Mutations in a nanobody against PTS cellobiose transporter subunit IIA

The target was the bacterial PTS cellobiose transporter subunit IIA: MAYTLHLEQVSFEIILHAGNARSSAMEALQHVKNNEYDSGNQKIQEAEAELLQAHQAQNRLLQKEAQGEGLSPNLLLIHAQDHLMTSMTVKDVAKEMIHLYQELRSGKQK

The starting nanobody, numbered sequentially like the target, was the first template: EVQLVESGGGLVQAGGSLRLFCAASGFTVSDYLMAWLRQAPGKRREWVAMINSDGEIPYADSVKDRFTISRDNAKNTVSLQMNSLKPEDTAIYFCAALDTRPTTYREANIHWGQGTQVTVSS

All structures and outcomes were computed, and none was measured by experiment.

Glutamate in place of the binder's Leu33, in CDR1, was predicted to be, in short, far worse. Leucine had rested against target Glu8 and Phe12, whereas the variant could not be placed reliably. A negative charge was probably ill suited to a spot between another carboxylate and an aromatic ring.

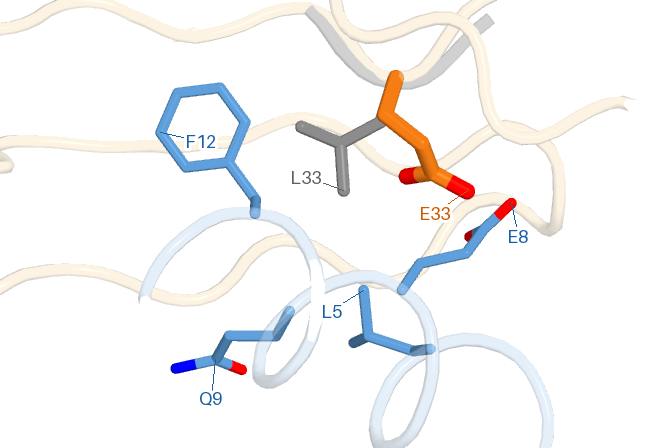
Glutamate (orange) in place of Leu33 (gray), laid onto the template's pose, with target Leu5, Glu8, Gln9 and Phe12 (blue). Only one of the repeated predictions is pictured each time, with dashes for its possible hydrogen bonds; a bond that most other predictions lack is treated as absent in the text.

Glutamine in place of Glu107, in CDR3, brought essentially no change in predicted binding. The glutamate had no steady contact, and its neutral counterpart only grazed target His83. Binder Glu56 gained a hydrogen bond to the backbone of target Leu5, to no evident benefit, and the template was kept.

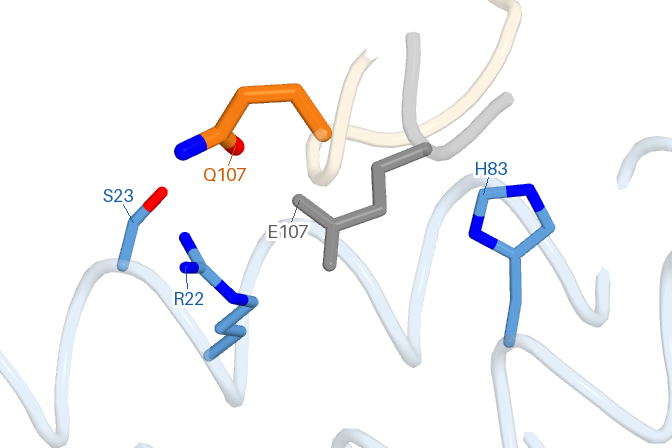
Glutamine in place of Glu107, with target Arg22, Ser23 and His83.

For the variant with glutamate in place of Leu33 and aspartate in place of CDR3's Asn109, predicted affinity declined steeply. Asn109 had touched target Ile15 and hydrogen-bonded to His79 and His83, but this variant had no dependable pose. Glu33 alone had already done similar damage, so the aspartate's effect remained unknown.

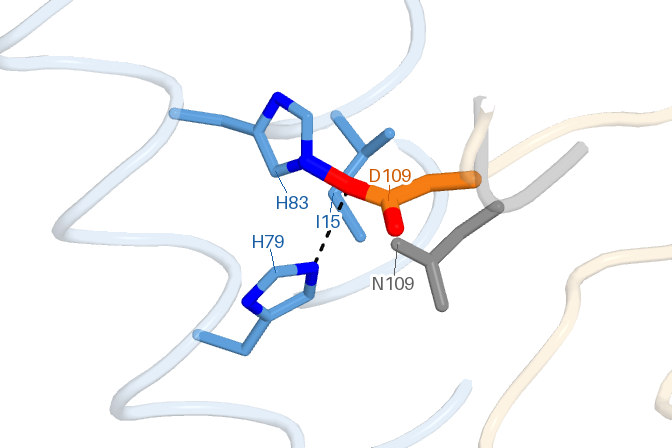
Aspartate in place of Asn109, with target Ile15, His79 and His83.

The prediction for asparagine in place of Asp99, in CDR3, was, in a word, better. The aspartate had made no lasting contact, and the asparagine only brushed target Leu76. However, binder Trp47 gained contact with target Gln9, and binder Leu98 with target Ile15, so removing the charge may have helped indirectly. This variant became the template.

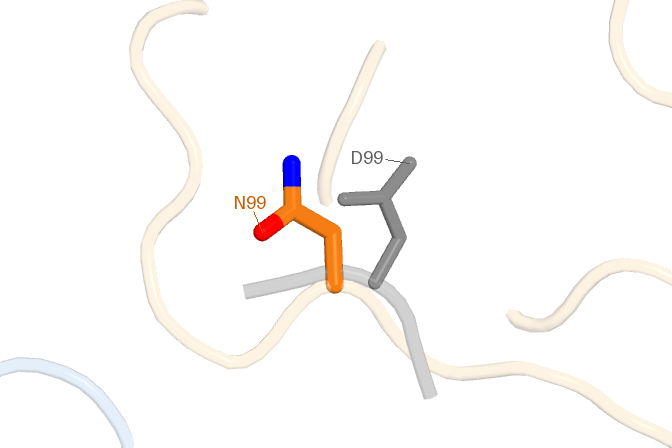
Asparagine in place of Asp99, with no target residue close enough to draw.

Tryptophan in place of Tyr105 with glycine in place of Asn109, both in CDR3, left predicted binding about the same. The larger ring lay against target His79, which tyrosine had only skimmed. Asn109 touched target His83 only lightly in this template, and glycine was similarly marginal at His79. The mutations may have been neutral or may have offset each other, and neither was kept.

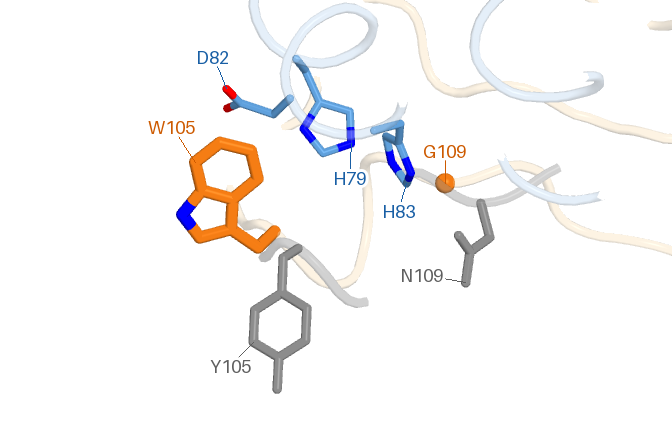
Tryptophan in place of Tyr105 and glycine in place of Asn109, with target His79, Asp82 and His83.

For the variant with isoleucine in place of Leu33, predicted affinity declined. Isoleucine still met target Glu8 but lost Phe12. Binder Asn52 lost its hydrogen bond to target Glu8, binder Thr100 left target Leu76, and new contacts elsewhere did not compensate. Together with the glutamate result, this suggested that the position needed leucine's shape as well as its hydrophobicity.

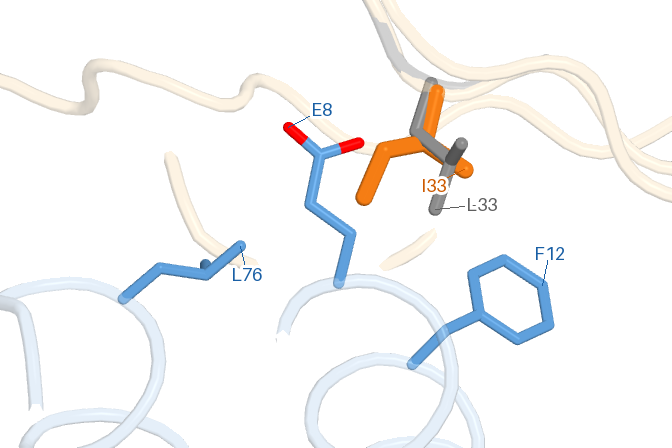
Isoleucine in place of Leu33, with target Glu8, Phe12 and Leu76.

Threonine in place of Pro102, in CDR3, could be summed up as neutral in the prediction. Proline had scarcely reached target His79, and threonine made no consistent contact, so little seemed to be at stake. The template kept its proline.

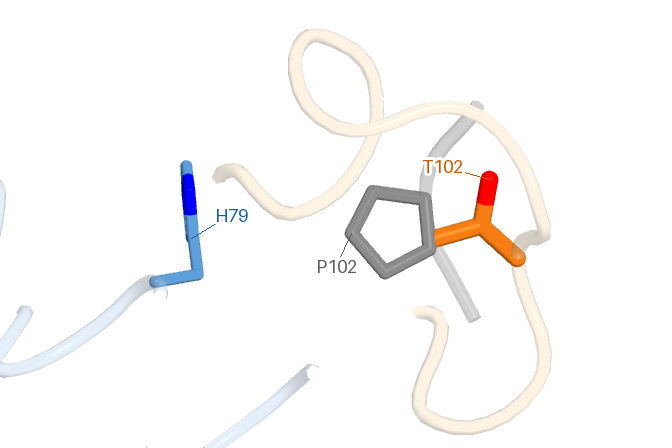
Threonine in place of Pro102, with target His79.

Valine in place of CDR2's Pro58, with glutamate in place of CDR3's Arg106, increased predicted binding. Valine sat against target Leu5 as proline had, and neither residue at binder position 106 engaged the target steadily. The contacts did not explain the gain, and neither mutation could be credited alone. Both entered the template.

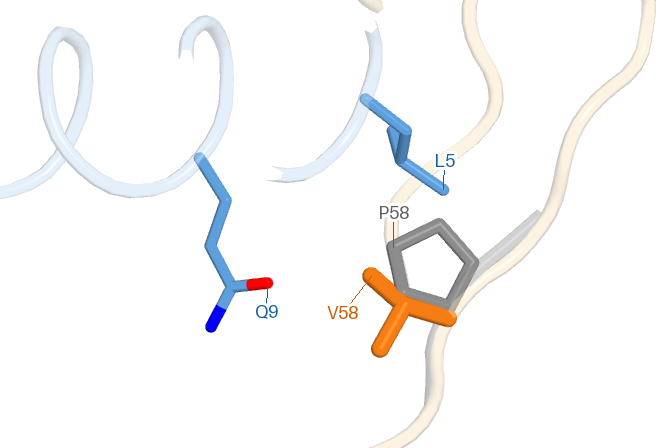
Valine in place of Pro58, with target Leu5 and Gln9.

For the variant with asparagine in place of Met50, in CDR2, predicted affinity fell sharply. Methionine had lain across target Gln9 and Phe12. The shorter, polar asparagine hydrogen-bonded to Gln9 but gave up Phe12, while binder Trp47 lost its packing and hydrogen bond with target Glu13. The new bond was apparently a poor exchange for these contacts.

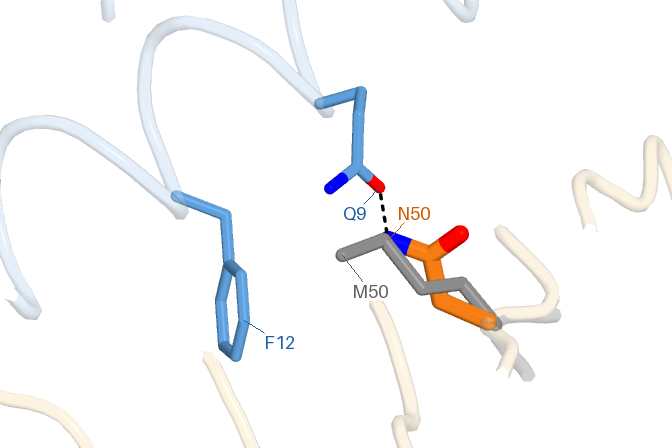
Asparagine in place of Met50, with target Gln9 and Phe12.

Alanine in place of Glu107 was, in a word, better by prediction. Glutamate had stayed largely clear of the target, and alanine only grazed its His79, but binder Pro102 now settled against target Leu75, Leu76 and His79. Since glutamine had earlier removed the same charge without benefit, alanine's small size may have let the loop approach. Ala107 joined the template.

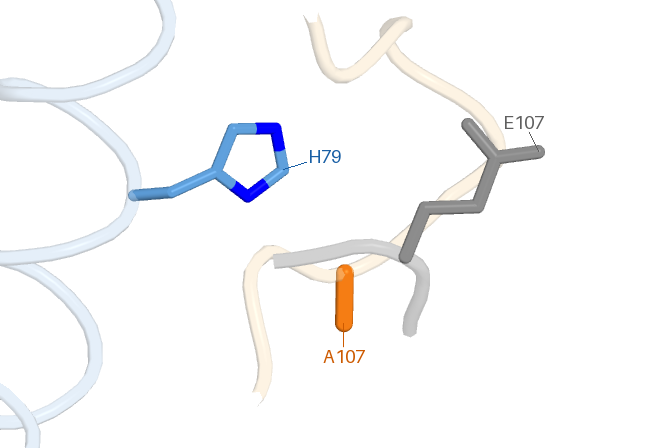
Alanine in place of Glu107, with the earlier binder laid onto the new pose and target His79 drawn.

Glutamate in place of Asp31, in CDR1, made no appreciable change in predicted binding. The charge was conserved and neither side chain held a contact with the target, which likely explained the result. The mutation was not kept.

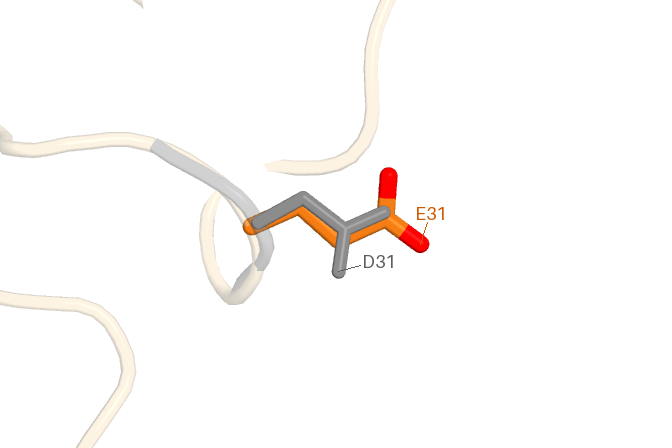
Glutamate in place of Asp31, with no target residue close enough to draw.

For the variant with lysine in place of Ala35, in CDR1, predicted affinity dropped greatly. Lysine retained alanine's contact with target Phe12 and added a salt bridge to Glu13. Yet binder Trp47 lost its hydrogen bond and packing with that glutamate, and binder Leu37 lost Phe12. The long, charged side chain probably disturbed its neighbors, outweighing both the bridge and new CDR2 contacts.

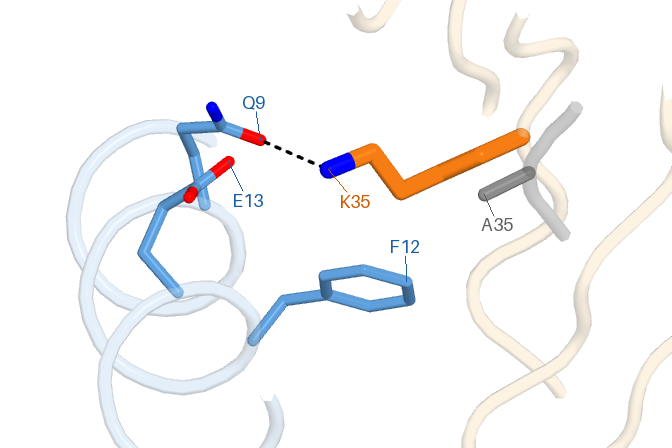
Lysine in place of Ala35, with target Gln9, Phe12 and Glu13.

The prediction for isoleucine in place of Leu98 with serine in place of Ala108, both in CDR3, was simply worse. Leucine had reached target Phe12, Ile15 and Leu76, and isoleucine kept only Leu76. Alanine had touched target His79 and hydrogen-bonded through its backbone to His83, which serine merely brushed. The backbones of binder Thr103 and Glu106 also lost their bonds to His79. Either mutation could have been responsible.

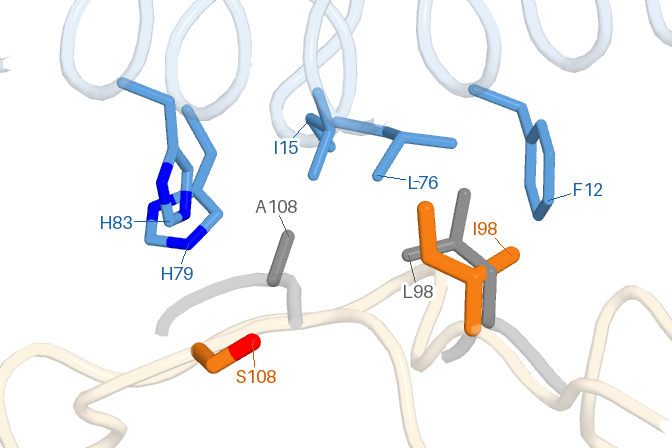
Isoleucine in place of Leu98 and serine in place of Ala108, with target Phe12, Ile15, Leu76, His79 and His83.

Valine in place of Thr100, in CDR3, produced no real change in predicted binding. The similarly shaped side chains both rested on target Glu8 and Leu76, suggesting that the hydroxyl was dispensable. Threonine stayed in the template.

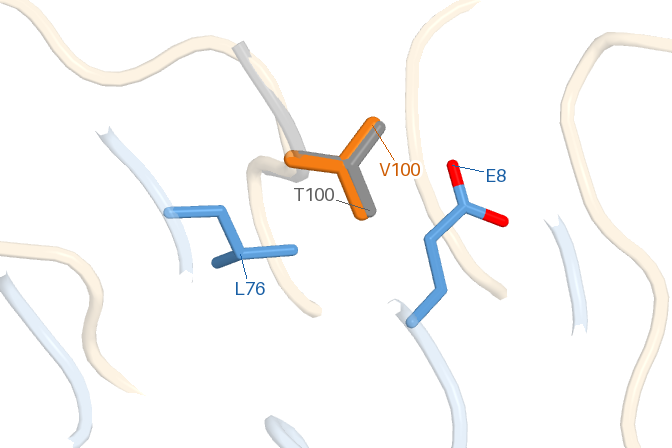
Valine in place of Thr100, with target Glu8 and Leu76.

For the variant with serine in place of Asn109, predicted affinity held steady. The shorter serine lost asparagine's hydrogen bond to target His83, and the backbone of binder Glu106 lost its bond to target His79. These bonds apparently added little, and the template was unchanged.

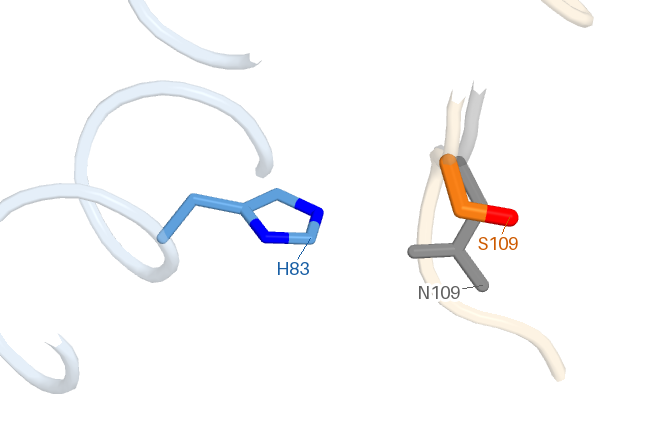
Serine in place of Asn109, with target His83.

Tryptophan in place of Ile110, in CDR3, was predicted to be, in brief, much worse. Both side chains contacted target Phe12, Ile15 and Leu16. With tryptophan, however, binder Pro102 left target Leu76, and binder Thr103 and Glu106 lost their backbone bonds to target His79. The bulky ring may have pushed the loop out of position.

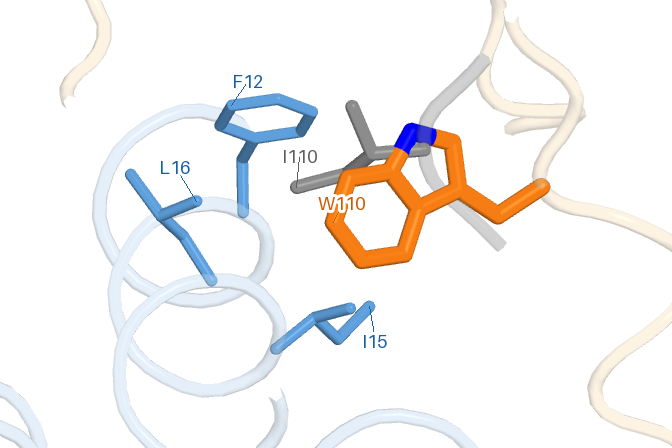
Tryptophan in place of Ile110, with target Phe12, Ile15 and Leu16.

The best design carried Val58, Asn99, Glu106 and Ala107. It was predicted to bind far better than the starting nanobody, with moderate confidence in the modelled interface. Its sequence was: EVQLVESGGGLVQAGGSLRLFCAASGFTVSDYLMAWLRQAPGKRREWVAMINSDGEIVYADSVKDRFTISRDNAKNTVSLQMNSLKPEDTAIYFCAALNTRPTTYEAANIHWGQGTQVTVSS

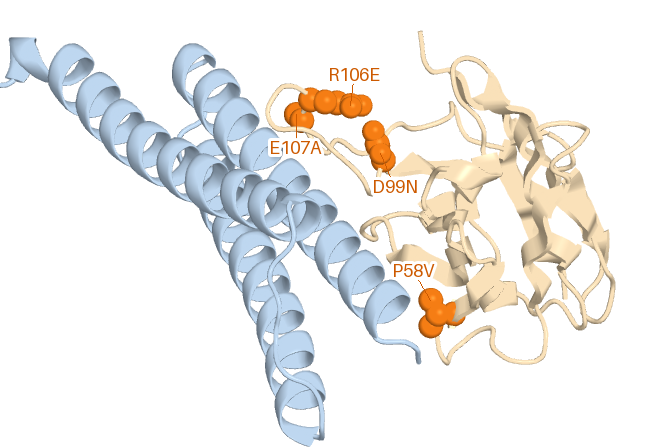
The final complex, with the target pale blue, the binder pale orange and the side chains that differ from the start as orange spheres.

Overall, the predictions favored a closely fitted hydrophobic surface around the target's helical Phe12, Ile15 and Leu16. On the binder, that meant leucine at 33, a small alanine at 35, methionine at 50, isoleucine rather than a bulky ring at 110, and probably leucine at 98. Framework residues, never varied, completed the site: Leu37 and Trp112 covered target Leu16, Trp47 hydrogen-bonded to target Glu13, and Arg44 formed a salt bridge with target Glu50.

The predictions also favored a CDR3 lying against target Leu75, Leu76, His79 and His83, with a neutral asparagine at binder position 99 and a small residue at 107. Val58 and Glu106 were favored as a pair, while binder positions 31, 100 and 109 tolerated conservative mutations. The changes to avoid were added charge, polarity, bulk or altered branching around target Phe12, even when they offered a new hydrogen bond or salt bridge.